# A nanobody against the loops and strands of a bacterial lysin

A surface that mixes exposed backbone, small polar groups and hydrophobic side chains poses an awkward problem: a binder must cover the greasy parts while compensating every polar group it takes away from water. The site studied here, on a bacterial protein annotated as egg lysin (sperm-lysin), was such a surface.

Target sequence: MKITWAITSTLSLLLLTGCSIKQEIKPVGMLESKEVCIIQNPAVLNNFLPVYQQALIEKGYKPILKQSPDNVNVCPITSTYTANWRWDMALYMAYANIKVYKNGVLSGEATYDSLSGSANMGKFINGEVKIKELVGQLYP

Starting nanobody: EVQLVESGGGLVQAGGSLRLSCVASGITDNYDNMAWYRQPPGNERDWVATIQAGITRYADSVKGRFTVSRDNAKNTLYLQMNSLEPEDTATYYCWDNFHRIWGQGTLVTVSS

The predicted pose of the binder on its target:
Amino acid sequence: MKITWAITSTLSLLLLTGCSIKQEIKPVGMLESKEVCIIQNPAVLNNFLPVYQQALIEKGYKPILKQSPDNVNVCPITSTYTANWRWDMALYMAYANIKVYKNGVLSGEATYDSLSGSANMGKFINGEVKIKELVGQLYP
Amino acid sequence: EVQLVESGGGLVQAGGSLRLSCVASGITDNYDNMAWYRQPPGNERDWVATIQAGITRYADSVKGRFTVSRDNAKNTLYLQMNSLEPEDTATYYCWDNFHRIWGQGTLVTVSS
């Protein structure tokens, strides 16, 4: 008497595709001044600018706010920033970019990018902590 | 290539209304982080309004009179301008904050 039983093994493949969160830091080199002019970006609604300013102050820099978004020559050391918040069950900072120019030449850049990793649950970070981390790695 | 094209500008009497449109083409993502700026004759560009992830913010000079909105199905950003004043005379520009791209502008003239 042969007992034949079919074992149907359903392997549920959990696809972890596209889950990388990218961060790239090109540290700015030696700065000859503690004054950093930040070009304000009012298209960035969240608390980016105050946190960026505070992070600079904590590193011993003096942030100076400017309102001329098209002129990276406005000061000897000028910085631009942008950031994008997304909604996916919660509001989170999905992208941030900080650029530092010395005499109008791009000299340092920090980028945080979770847009390609939208399925990665690690994307739900504290934006303020991330901003401070980026500034800490970007500035000497 | 992403391009922004503004329309809806023109001549209007003080107290009147206009609706500006900004059509985005070549968009490969769905980020909702756009703004309106304006450049009065002989002056620098001034921020007017931002929409980001459904959250809106306005410059004090236009708050309560202007409304920014987006129709995602049409990839179009709108600026509804009510109770227009001569000081609102400017070229109005659409701004995509993520791609950092300006439109070519649309002129609004408000006569007294």

All structures and binding effects were computed rather than measured, and may be mistaken. Numbering ran sequentially along each chain, with no antibody scheme. Each variant made one replacement in the template, the best design up to that point.

At the start, the nanobody's CDR2 and framework W47 lay against the target loop running through P42, A43 and L45. CDR1 met the neighbouring strand around target A83, and CDR3 touched both loop and strand.

## CDR1 and CDR3 along the strand

The first variant, N30Q, lengthened a CDR1 asparagine that only grazed target R86. Predicted affinity was essentially unchanged, and the starting design remained the template. The glutamine did pack against R86, but that added contact was apparently worth little.

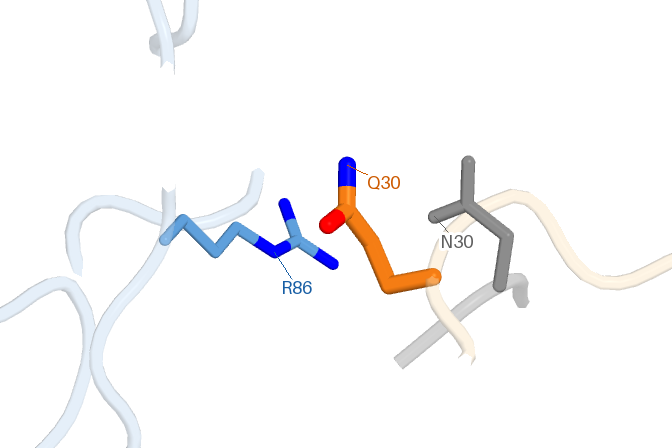
N30Q beside target R86, with the old side chain in gray, the new one in orange and the target in blue. In every panel, a dashed line is a polar contact in that particular model; a bond that most other predictions lack is treated as absent in the text.

In CDR3, N97 hydrogen-bonded to target N41 and T82 and rested on A43, bridging loop and strand. Its replacement N97Y was predicted to bind far more weakly and was dropped. No reliable binding arrangement emerged, plausibly because the ring could not fit where the small amide had sat.

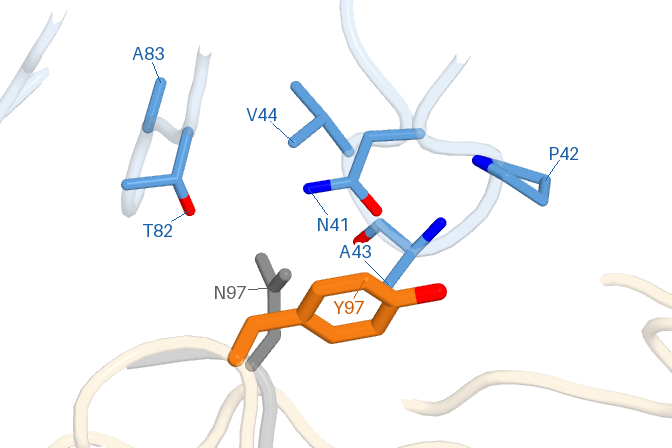
N97Y laid onto the earlier design's pose, among target N41 to V44, T82 and A83.

N30D put a negative charge on the binder residue that brushed target R86. It was predicted to be tolerated, without benefit, and the template stayed as it was. The aspartate still hardly reached R86, so the opposite charges probably never paired well. Elsewhere, binder Q52 gained a hydrogen bond to the backbone of target A83, to no evident advantage.

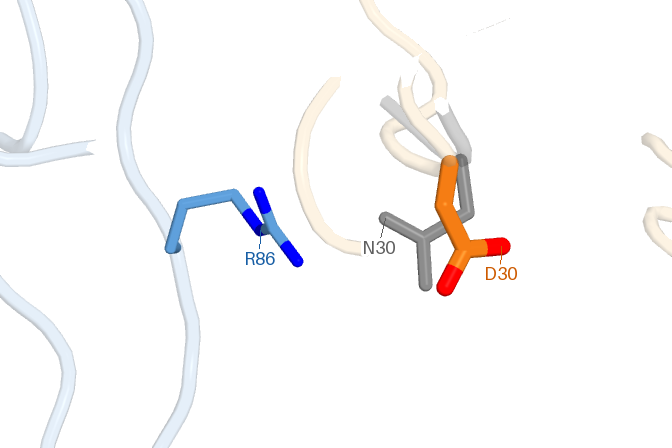
N30D next to target R86.

N33Q added a methylene to the CDR1 asparagine that hydrogen-bonded to the backbone of target A83. Predicted affinity fell steeply, and the asparagine was kept. The variant could not be placed on the target with confidence. Since the amide was preserved, extra length was the likely problem: a backbone partner has little freedom to adjust.

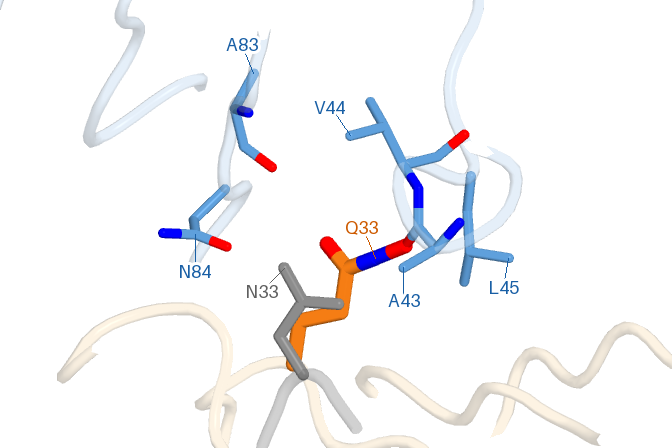
N33Q with target A43, V44, L45, A83 and N84.

F98Q removed the CDR3 ring that lay against target N84, Y95 and L115. This variant was predicted to bind about as tightly as the template and was not adopted. Glutamine gave up the packing and made a hydrogen bond to N84, which suggested a roughly even trade.

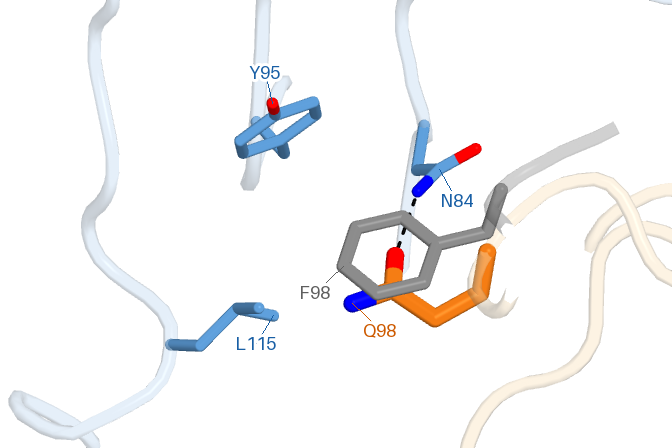
F98Q facing target N84, Y95 and L115.

N97D turned the binder amide that bonded to target N41 and T82 and touched A43 into a carboxylate. The replacement was expected to enhance affinity, and this variant became the template. Aspartate kept the same partners, so the contacts alone did not explain the gain. A charged acceptor of nearly identical shape may have strengthened the hydrogen bonds without disturbing the fit.

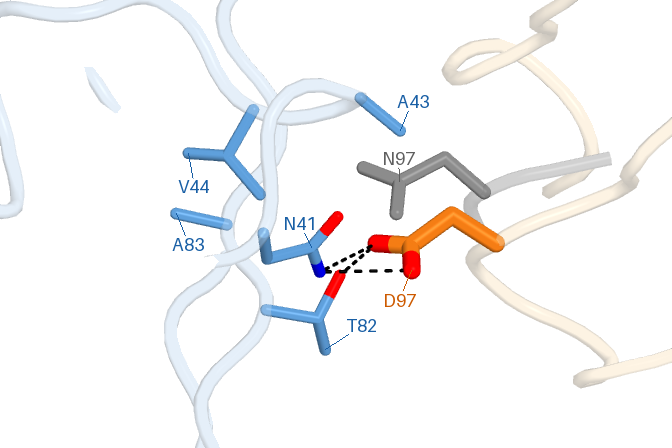
N97D among target N41, A43, V44, T82 and A83.

On that template, N33K placed a long, positive side chain where the binder's asparagine had bonded to the backbone of target A83. It was predicted to be severely damaging and was discarded. As with glutamine, no trustworthy complex was obtained. Excess length could account for both results, with charge a possible further burden for lysine.

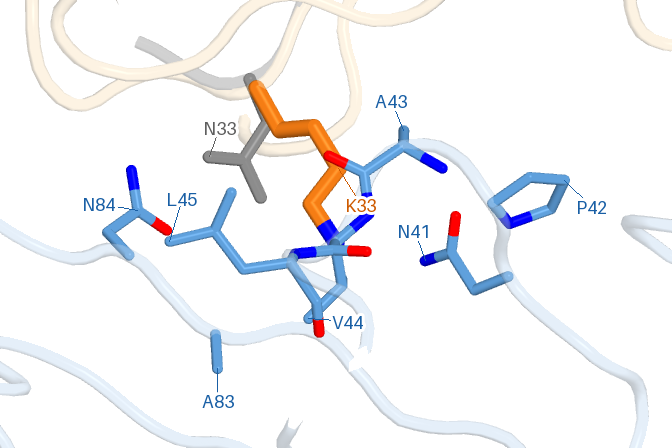
N33K superimposed on the earlier design's pose, with target N41 to L45, A83 and N84.

## CDR2 and the junction of loop and strand

R57E reversed the charge of a CDR2 arginine that, in the template, hydrogen-bonded to the backbone of target P42 and V44 and leaned on N46. Predicted affinity rose, and the replacement was carried forward alongside N97D. Glutamate lay against target L45 and N46 and bonded to the N46 backbone. Binder N33 also gained a hydrogen bond to target N84, and binder Q52 one to the backbone of target W85. A carboxylate can accept from backbone NH groups, whereas arginine donates to carbonyls, and this different grip on the loop may have seated the nanobody better against the strand.

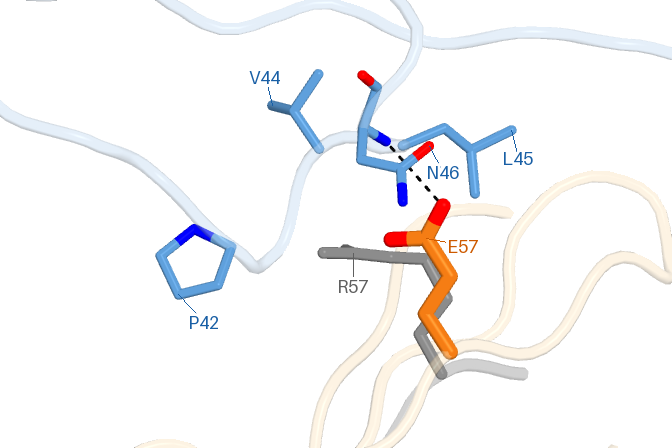
R57E against target P42, V44, L45 and N46.

A53V enlarged a CDR2 alanine that touched target W85 and R86. Little change in affinity was expected, so alanine stayed. Valine kept those contacts and reached target L91. Around target R86, binder D29 gained a salt bridge and Y31 gained packing, while binder N30 lost a backbone hydrogen bond. Binder N33 also picked up a bond to the backbone of target A43. These rearrangements seemed to offer no net benefit.

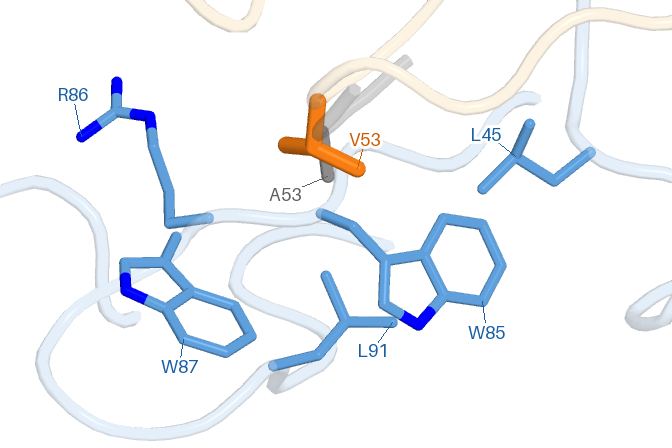
A53V with target L45, W85, R86, W87 and L91.

Back in CDR3, D97F exchanged the carboxylate held by target N41 and T82, beside A43, for a phenyl ring. The variant was predicted to bind much more weakly and was set aside. It had no dependable modelled position on the target. Phenylalanine's side chain could not make the hydrogen bonds, and together with the tyrosine result this pointed to a cramped, polar site.

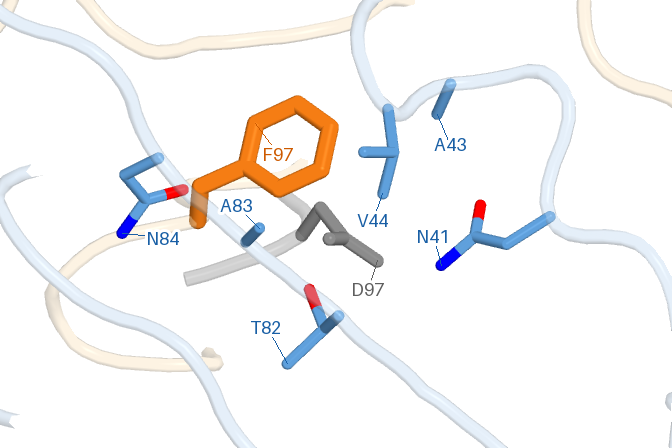
D97F surrounded by target N41, A43, V44 and T82 to N84.

E57T shortened and neutralized the binder glutamate that lay along target L45 and N46 and bonded to the N46 backbone. This was expected to reduce affinity, and the template kept its glutamate. Threonine merely brushed target P42, while binder N30 lost its backbone bond to target R86 and binder A35 came away from target A43. It probably lacked both the reach and the charge to hold the loop as glutamate had.

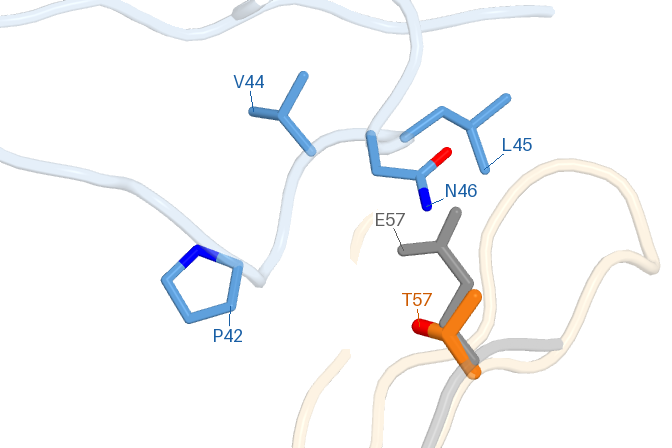
E57T near target P42, V44, L45 and N46.

A53F put an aromatic ring in place of the binder methyl that met target W85 and R86. Predicted affinity fell, leaving the template unchanged. The ring contacted W85 and L91 but no longer R86. Binder Y31 gained contact with target R86, and binder N33 with target A43, while the N30 backbone bond was lost, much as with valine. This time, however, binder A35 and Q52 also lost their packing on target A43 and N84, respectively, suggesting that the bulkier group shifted other parts of the interface.

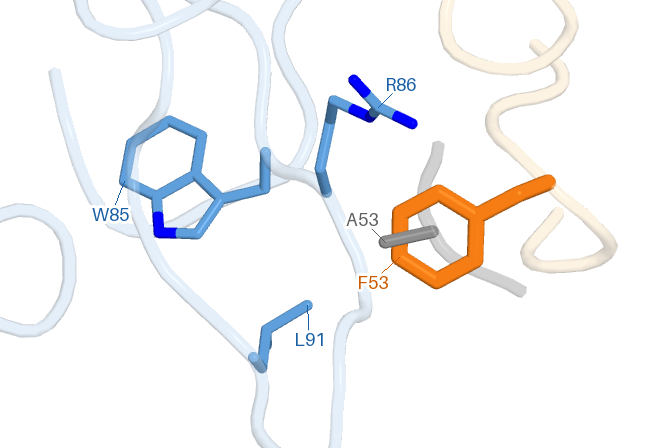
A53F beside target W85, R86 and L91.

## CDR2 on either side of target L45

Binder Q52 sat against target L45, N84 and W85 and hydrogen-bonded to the W85 backbone. With the replacement Q52D, the nanobody was predicted to bind more tightly, and this variant became the template. Aspartate retained all those contacts. Binder N33 switched its hydrogen bonding from target A83 and N84 to the A43 backbone, and binder W47 gained a bond to the backbone of target P42. The shorter, charged side chain may have held the strand with less loss of flexibility, although the neighbouring adjustments could also have contributed.

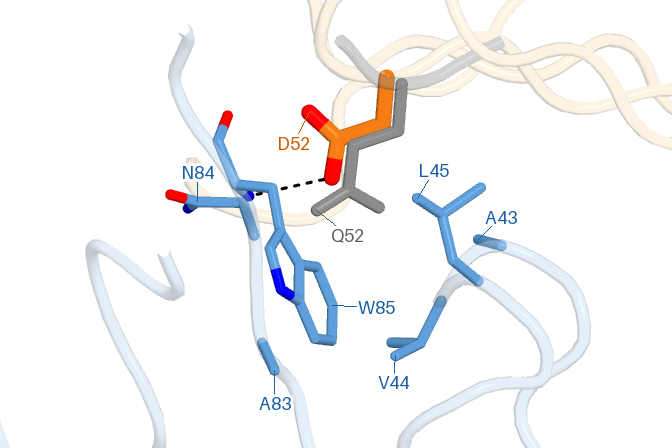
Q52D with target A43 to L45 and A83 to W85.

E57R restored the original arginine, now in the presence of binder D52, in place of the glutamate that engaged target L45 and N46. Predicted affinity dropped sharply, and the reversal was not kept. Arginine touched L45 and N46 and again bonded to the P42 and V44 backbone, but lacked the bond to N46. Binder W47 lost its bond to target P42, and binder D52 its packing on target W85. Arginine thus had ample contact, but its charge or its way of gripping the loop apparently suited the rest of the interface poorly.

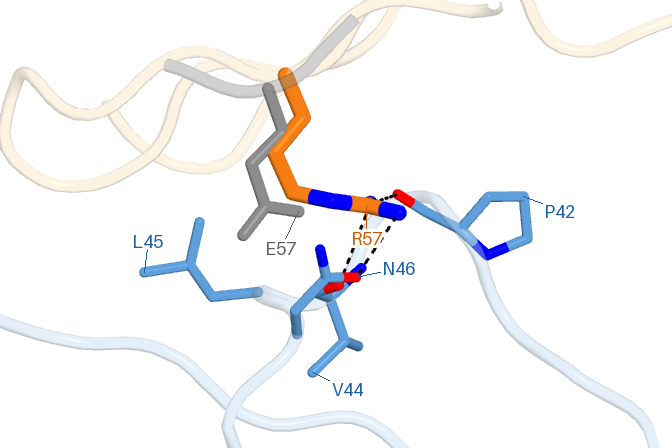
E57R alongside target P42, V44, L45 and N46.

D52M substituted a flexible, hydrophobic side chain for the binder aspartate that touched target L45, N84 and W85 and bonded to the W85 backbone. The replacement was predicted to be highly damaging, so aspartate remained. Methionine settled on target V44 and L45 and left the strand. Binder N33 regained its bonds to target A83 and N84 and packed against A43, but binder A35 and A53 lost their packing on target A43 and R86, respectively, and binder W47 lost its backbone bond. Both glutamine and aspartate had bonded to W85, so losing that polar anchor was a likely cause.

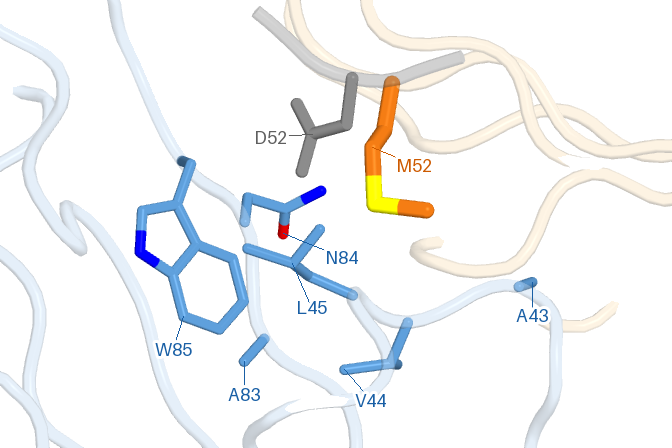
D52M amid target A43, V44, L45, A83, N84 and W85.

## The interface as a whole

The best design was Q52D+R57E+N97D. It was predicted to bind far more tightly than the starting nanobody, and its interface was modelled with confidence.

Final sequence: EVQLVESGGGLVQAGGSLRLSCVASGITDNYDNMAWYRQPPGNERDWVATIDAGITEYADSVKGRFTVSRDNAKNTLYLQMNSLEPEDTATYYCWDDFHRIWGQGTLVTVSS

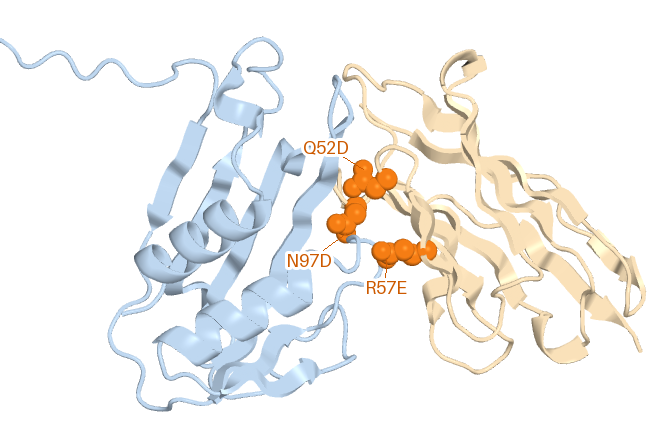
The final complex, with the target in pale blue, the binder in pale orange and the side chains of Q52D+R57E+N97D as orange spheres.

The predictions favored a binder with carboxylates placed at specific hydrogen-bonding partners: aspartate at 97 for target N41 and T82, aspartate at 52 for the backbone of target W85, and glutamate at 57 for the backbone of target N46. Placement appeared to matter, since an acid at binder position 30 brought no gain. They also favored the short asparagine at binder position 33. Around these residues, binder W47, T50 and I55 covered target P42, A43, L45 and L91, although they were never varied.

Binder positions 30 and 98 accepted the replacements tried, and 53 accepted a small side chain, either alanine or valine. The predictions argued against aromatic rings at 97 or 53, longer side chains at 33, methionine at 52, and arginine or threonine at 57.